Side-chain substitutions in a nanobody against a LysR family regulator

The target is a LysR family transcriptional regulator from Hyphomicrobiales.

Target sequence: MNDQHTEEADVGEKHRDGLFVRVYFGDGRHVGPGMIDLLETIRAERSILSAAKKMGMSYRRAWLLIDEVGRNFREPVVETYPGRRGHGTDLTAFGERLIALFRAIEAKSAAATAQETAELRAALATEPVGGMDAPPATAKSAAKNASRRSGAR

Starting nanobody, numbered sequentially along the chain: QVQLQESGGGLVQAGGSLRLSCTTSGFTSGIFAISWFRQAPGEEREFVGAIAWEEDITYYADSVKGRFTISRDNAKNTFYLQMNSLKTEDTAVYYCAAVTLPSTRRDHYKYWGQGTQVTVSS

In silico complex, binder last:
């Protein structure tokens, strides 16, 4: 089983810069940035459906992420209300606190490791170099071989 | 506010099928999902499956996946649990419940029916 294909969604990921932080609690429970991104988007949209759309994730995936958080902690992180505008979801006091704690962990971790990350940045090649996935300029049959790698996504 | 009533429980032989119904009435605004839970003697209530209120999206516990199906009759505000390939370990009181947030956690469910007994004989 390839856990990378089933990893928690990091929606909104582009060319990410900085640390990727995930907190594990030793018993299989964890909190990562995808979960916190969803909560922040719910806060802005006041709707789980709208938040999911804005992040490019399915409603089902948003449901499962919120359920996972709700199974991890004593308090729920959202409450839903009847809404005339097709929404009615607010963060709870704990949901707000969870976001604040996670973002503080990220900020403090980045600050604490700034020297190490600066050394890594200084060691980077001048610009990204094409990897093994770059198509050969002259290989006519390379397309057949590349297609046989489709299961590696 | 919302009132839930289960029906359809009974005695069935292993390998058989049974369909439970959950009729909703009263104030249903704000409900996120309708779910089924079950409780065997001496055990805590456990999540069986759920259907979202606003969309026909379902979710099942691993122990029943592929054997149980939840559906909805929109005209009558009735939700069904179709149980196929029943096993003796499916013997339990089955509860219909409603929740106002995305959760499978028992203590997040505010509204419960009275329960209906399902007994699967060997």
């Amino acid at each position: 089983m390839n856990d990378q294909h089933t990893e928690e969604a990091d929606v909104g990921e582009k060319h990410r810069d900085g640390l990727f932080v995930r907190v594990y609690f030793g018993d299989g429970r964890h909190v990562g940035p995808g979960m916190i991104d969803l909560l922040e988007t719910i806060r802005a949209e006041r709707s789980i459906l709208s938040a999911a759309k804005k992040m490019g994730m399915s409603y089902r995936r948003a449901w499962l992420l919120i359920d996972e958080v709700g199974r991890n902690f004593r308090e729920p992180v959202v409450e839903t209300y009847p809404g005339r505008r097709g929404h009615g979801t607010d963060l709870t006091a704990f949901g707000e606190r969870l976001i604040a704690l996670f973002r503080a962990i990220e900020a403090k971790s980045a600050a604490a490791t700034a020297q190490e990350t600066a050394e890594l940045r200084a060691a980077l090649a001048t610009e990204p170099v094409g990897g093994m996935d770059a198509p050969p300029a002259t290989a006519k049959s390379a397309a057949k071989n590349a297609s046989r790698r489709s299961g590696a996504r | 506010q919302v009132q839930l009533q289960e029906s359809g429980g009974g005695l069935v032989q292993a390998g058989g099928s049974l369909r439970l119904s959950c009729t909703t009435s009263g104030f249903t605004s704000g409900i996120f999902a309708i779910s089924w839970f079950r409780q065997a003697p001496g055990e805590e209530r456990e999540f069986v499956g759920a259907i979202a209120w606003e969309e026909d999206i379902t979710y099942y516990a691993d122990s029943v996946k592929g054997r149980f199906t939840i559906s909805r009759d929109n005209a009558k505000n009735t939700f069904y649990l179709q149980m196929n390939s029943l096993k003796t370990e499916d013997t339990a009181v089955y509860y219909c419940a409603a929740v106002t947030l995305p959760s499978t956690r028992r203590d997040h469910y505010k509204y419960w029916g009275q329960g209906t007994q399902v007994t699967v004989s060997s």

All structures and binding changes described here are computational predictions, not experimental observations.

Step 1 makes the binder substitutions F32L, T58A and T100V. In the starting design, our first baseline, F32 in CDR1 rests against target Y59 and W63, while T58 in CDR2 and T100 in CDR3 hydrogen-bond through their backbones to target R60 and T80, respectively. The variant is a poorer predicted binder. It has no reliable modelled pose, and although losing the aromatic ring beside target W63 may matter, the three effects cannot be separated.

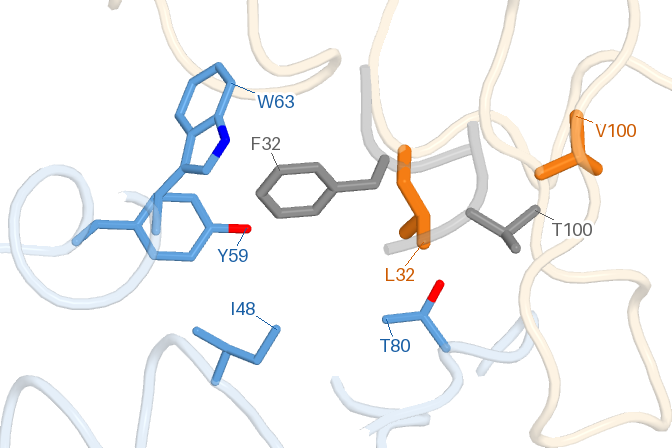
F32L and T100V are overlaid on the baseline pose near target Y59, W63 and T80, with old side chains gray, new ones orange and target residues blue. Each close-up shows one of several predicted models, with close polar atoms joined by dashes; a bond that most other predictions lack is treated as absent in the text.

Step 2 combines I34M, P102A and D107G. Binder I34 and D107 make no consistent target contact, whereas P102 in CDR3 sits against the target's helical residues I48, W63 and I66. The calculation strongly disfavors this set and cannot place it with confidence. Alanine may cover too little of that hydrophobic patch, though the other substitutions could also disturb the loops.

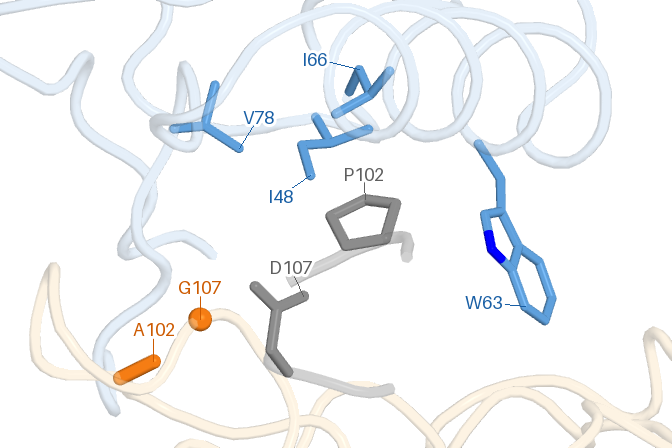
P102A and D107G are laid onto the baseline pose, with target I48, W63, I66 and V78.

Step 3 introduces F32K, I57W, S103K and T104R. Binder F32 and I57 both lie against target Y59 and W63, S103 grazes target W63 and D67, and T104 hydrogen-bonds to target D67 through backbone and side chain. Binding is predicted to weaken greatly, and no dependable pose emerges. Three new positive side chains might seem to suit the acidic D67, but burying charge beside an aromatic surface is probably costly.

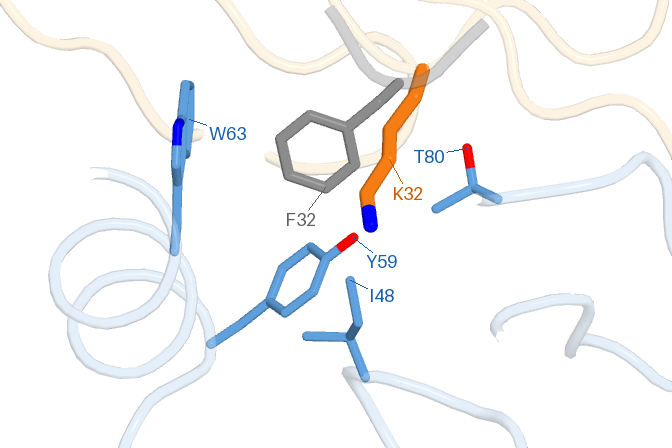
F32K is shown on the baseline pose among target I48, Y59, W63 and T80.

Step 4 tests G30S, I51V, I57R and R105A. Binder G30 and I51 touch the target only lightly, and I57 meets target Y59 and W63. Binder R105 lies along target R71 and hydrogen-bonds to the backbone of target G70 and F73. The result is a much poorer predicted binder whose contacts cannot be assigned. Both the new charge at position 57 and the removal of arginine's hydrogen-bond donors at 105 are plausible causes.

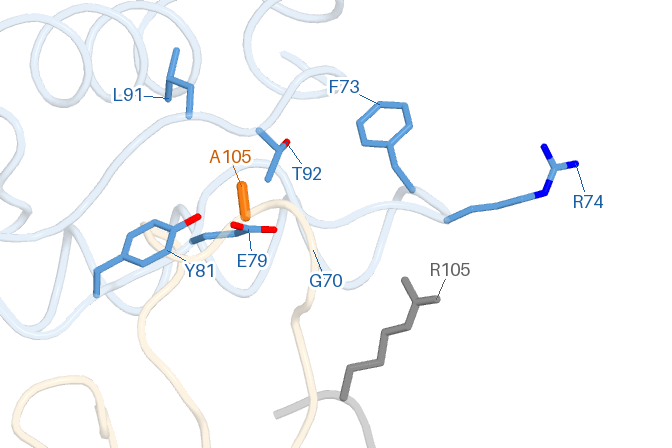
R105A is overlaid on the baseline pose, with target G70, F73 and R74.

Step 5 brings together A33D, L101T and R105F. Binder A33 contacts target W63, L101 contacts target P76, and R105 bonds to the target backbone. This combination is heavily disfavored by the calculation, with no trustworthy pose. Aspartate is a poor partner for a tryptophan face, and the phenylalanine side chain cannot replace arginine's hydrogen bonds, so either could contribute.

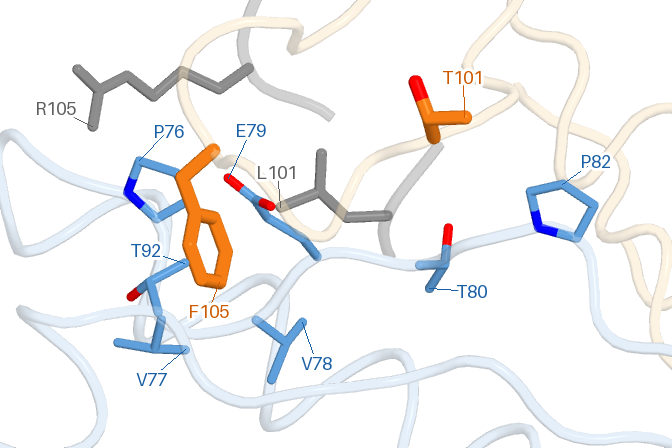
R105F and L101T appear on the baseline pose with target P76, V78, E79 and T80.

Step 6 makes one substitution, P102W, at the proline resting on target I48, W63 and I66. It is predicted to weaken binding severely, and the complex can no longer be modelled reliably. The broad, rigid indole may not fit this patch. Removing proline also frees the loop backbone, but that need not be harmful in itself.

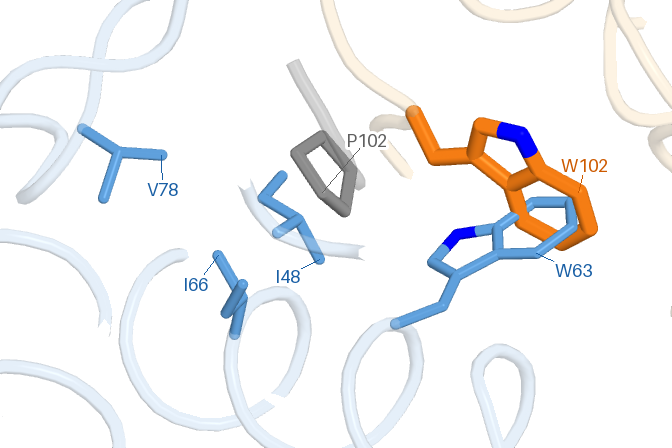
P102W is placed on the baseline pose beside target I48, W63, I66 and V78.

Step 7 tries T100K alone, replacing the threonine whose backbone hydrogen-bonds to target T80. The variant is a far poorer predicted binder, with an uncertain pose. Lysine has the same backbone groups, so those bonds do not directly explain the loss. Its length or charge may be hard to accommodate here.

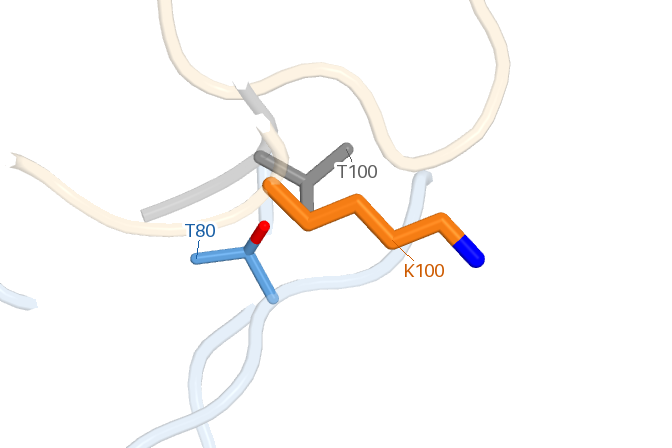
T100K is shown with target T80.

Step 8 applies A33D, S103D, T104L and R105S. Binder A33 touches target W63, S103 brushes target W63 and D67, and T104 and R105 supply hydrogen bonds to target D67, G70 and F73. The calculation strongly disfavors the variant and finds no convincing placement. A likely reading is that it gives up polar contacts while bringing negative charge near target D67.

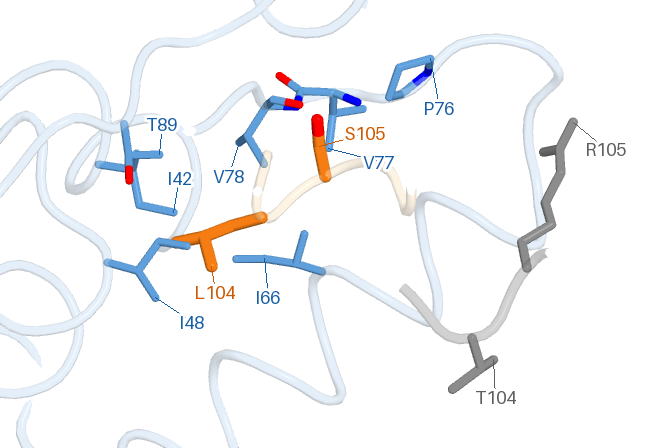
T104L and R105S are laid onto the baseline pose, with target I48, I66, P76 and V78.

Step 9 consists of S29F, F32R and R105Y. Binder S29 just reaches target P82, F32 lies on target Y59 and W63, and R105 bonds to the backbone of target G70 and F73. Binding is predicted to weaken, again without a reliable structure. Suspicion falls on positions 32 and 105, which have the more substantial contacts to lose.

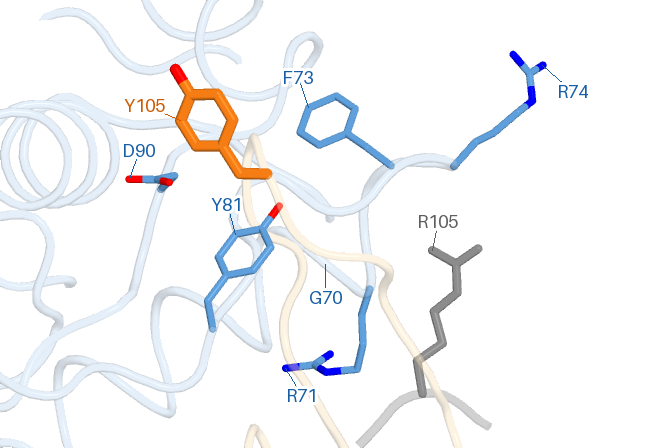
R105Y is overlaid on the baseline pose near target G70, R71, F73 and R74.

Step 10 is L101Y, at the leucine that leans on target P76. The calculation disfavors it. Yet the tyrosine keeps that contact and reaches target V78, while binder E55 gains contact with target Y59. These contacts do not explain the result, a reminder that touching more of the target need not mean fitting it better.

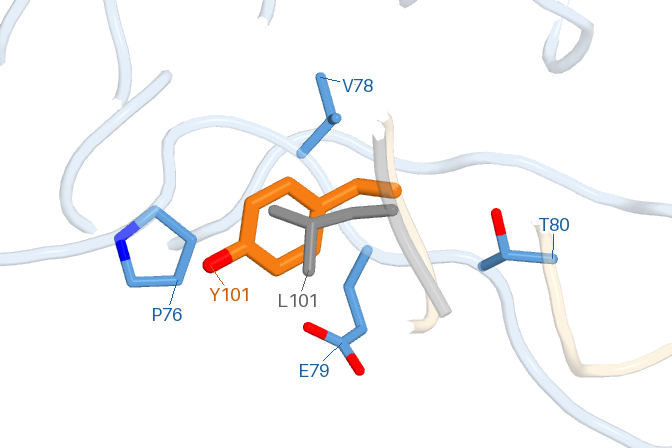
L101Y is shown with target P76, V78, E79 and T80.

Step 11 makes E54N in CDR2, where the glutamate only skims target Y59. Predicted binding is essentially unchanged, so the starting design remains the baseline. The asparagine makes a similarly faint contact with target H87, suggesting that neither side chain contributes much in this setting.

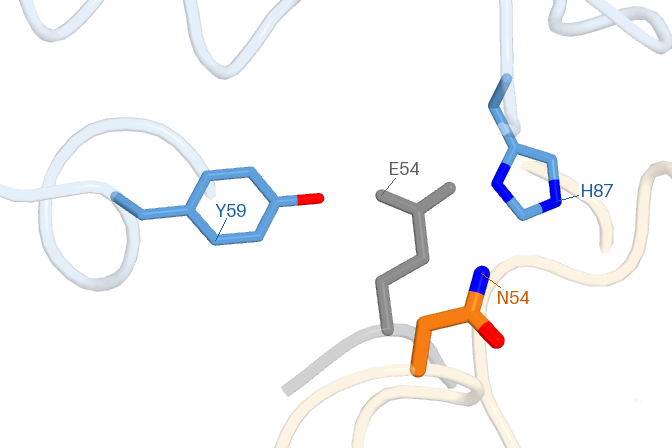
E54N is shown with target Y59 and H87.

Step 12 combines S29F, F32Y, I57F and L101S. Beforehand, binder S29 grazes target P82, F32 and I57 share target Y59 and W63, and L101 meets target P76. The variant is a better predicted binder and becomes the baseline.

Binder Y32 now lies against target I48 and T80 and hydrogen-bonds to target T89. Binder F57 spans target Y59, R60 and W63, S101 touches target V78, and F29 has no lasting contact. Elsewhere, binder A50 leaves target W63 as T104 reaches it, H108 meets target P76, and K110 forms a salt bridge with target E79. The smaller residue at 101 may let CDR3 settle differently, but no single substitution can take the credit.

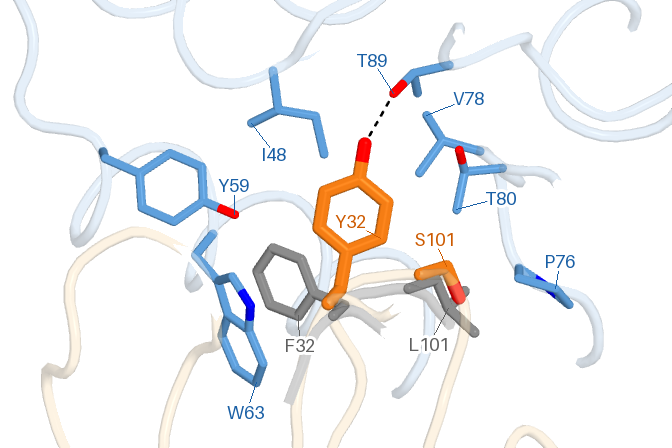
F32Y and L101S are shown with target I48, P76, V78, T80 and T89.

Step 13 restores two starting residues, through Y32F and F57I, and adds P102M. Binder Y32 and F57 have the contacts just described, and P102 still rests on target I48, W63 and I66. The calculation favors this set, and all three substitutions enter the baseline.

Binder M102 keeps target I48 and I66 and extends to target I42, V78 and T89. Binder F32 nestles among target I48, W63, I66 and D67, with a backbone hydrogen bond to W63, while I57 covers target Y59, R60, W63 and L64. Binder S101 shifts to target P76, and R105 trades its bond to the backbone of target G70 for one to R71. Flexible methionine plausibly follows a hydrophobic surface that alanine underfills and tryptophan cannot fit, though the two reversions may share in the gain.

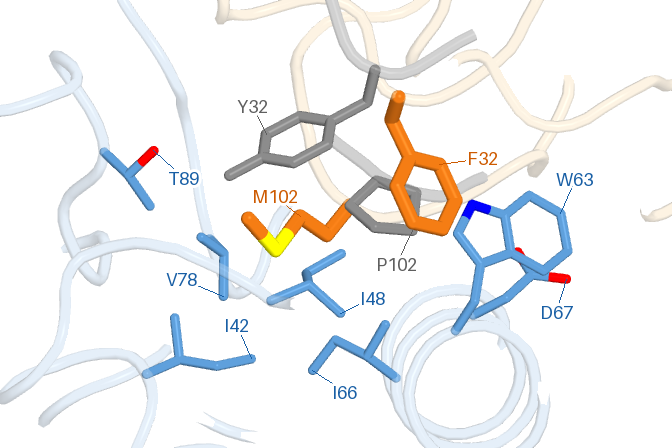
P102M and Y32F are shown among target I42, I48, W63, I66, D67, V78 and T89.

Step 14 tests R105D, replacing the arginine that lies against target R71 and bonds to its backbone. The substitution is predicted to weaken binding sharply, leaving no credible pose. Aspartate is short and cannot donate a side-chain hydrogen bond to a backbone carbonyl. A need for arginine's reach and donor groups would also fit the losses with alanine, phenylalanine, serine and tyrosine here, although those come with other substitutions.

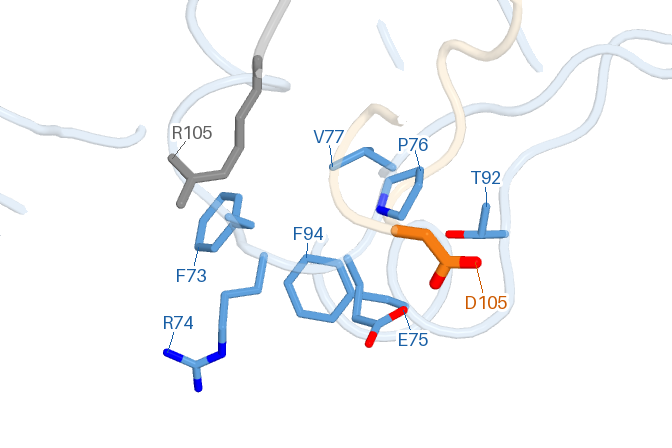
R105D is placed on the baseline pose with target F73, R74, E75 and P76.

Step 15 repeats E54N on the current baseline, in which binder E54 rests against target Y59. This time it is predicted to strengthen binding and is carried forward. The asparagine only brushes target Y59, binder T100 loses a backbone hydrogen bond to target T80, and binder R105 approaches the like-charged target R29. None of this explains the gain, but comparison with step 11 shows that a substitution's effect can depend on the surrounding sequence.

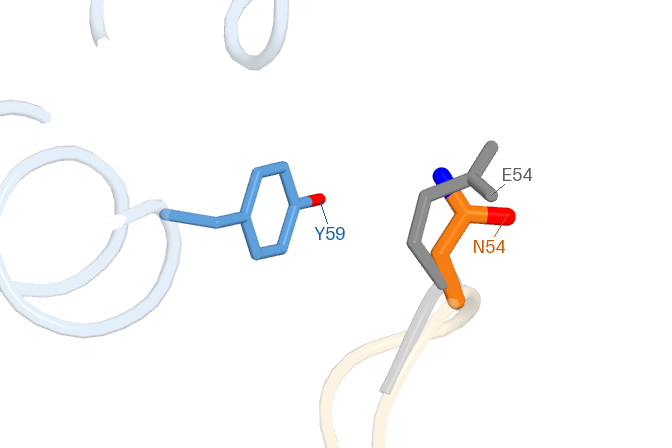
E54N is shown beside target Y59.

Step 16 makes H108L in CDR3. The histidine hydrogen-bonds to the backbone of target F73 and R74 and sits against target R74 and P76. The variant is a much poorer predicted binder, so the baseline stands. No reliable pose is available, but leucine presumably offers bulk without the polar atoms that engage this target loop.

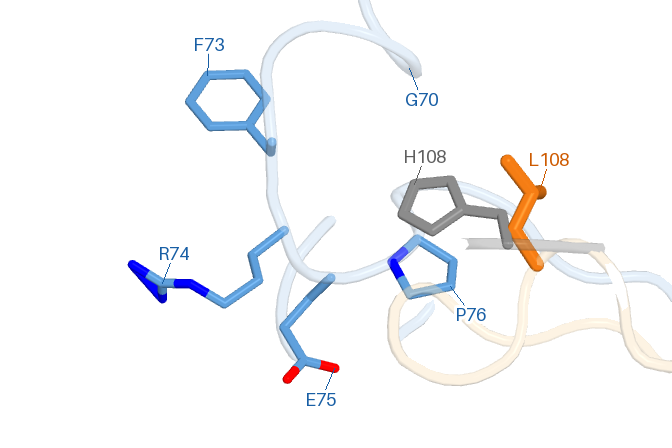
H108L is overlaid on the baseline pose near target F73, R74 and P76.

The best design overall comes from step 15. It differs from the start by S29F, E54N, L101S and P102M, and is a far better predicted binder, with a confidently modelled interface.

Its sequence is: QVQLQESGGGLVQAGGSLRLSCTTSGFTFGIFAISWFRQAPGEEREFVGAIAWNEDITYYADSVKGRFTISRDNAKNTFYLQMNSLKTEDTAVYYCAAVTSMSTRRDHYKYWGQGTQVTVSS

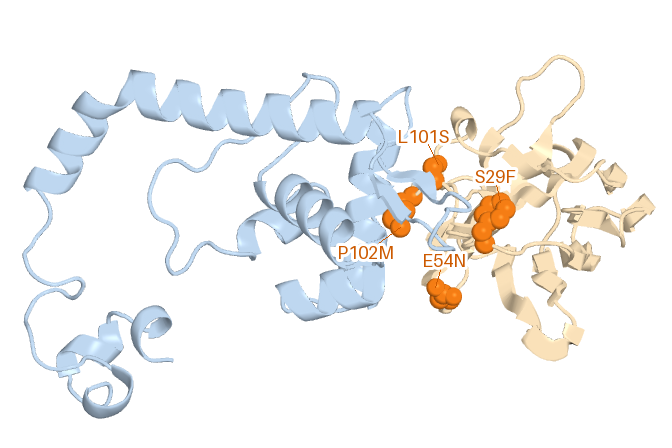
The whole complex is shown with the target pale blue, the binder pale orange and the side chains that differ from the start as orange spheres.

For this target, the predictions favor hydrophobic side chains fitted to the helical surface around target W63. Binder position 32 suits an aromatic ring, with phenylalanine meeting target I48, W63 and I66. Position 57 suits a nonpolar residue such as isoleucine across target Y59, R60, W63 and L64, and position 102 suits a flexible methionine against target I48, I66 and V78. These preferences rest largely on combined substitutions.

Around that core, the predictions favor keeping the hydrogen bonds: binder Y59 and T104 to target D67, binder T100 to target E79, and binder S103, R105 and H108 to the target backbone at G70, R71, F73 and R74. Serine at binder 101 and, in this context, asparagine at 54 belong to the favored combination. The clearest things to avoid in the binder are lysine at 100, tyrosine at 101, tryptophan at 102, aspartate at 105 and leucine at 108. With less certainty, the predictions also disfavor charged residues at 32, 33 and 57, beside the target's aromatic patch.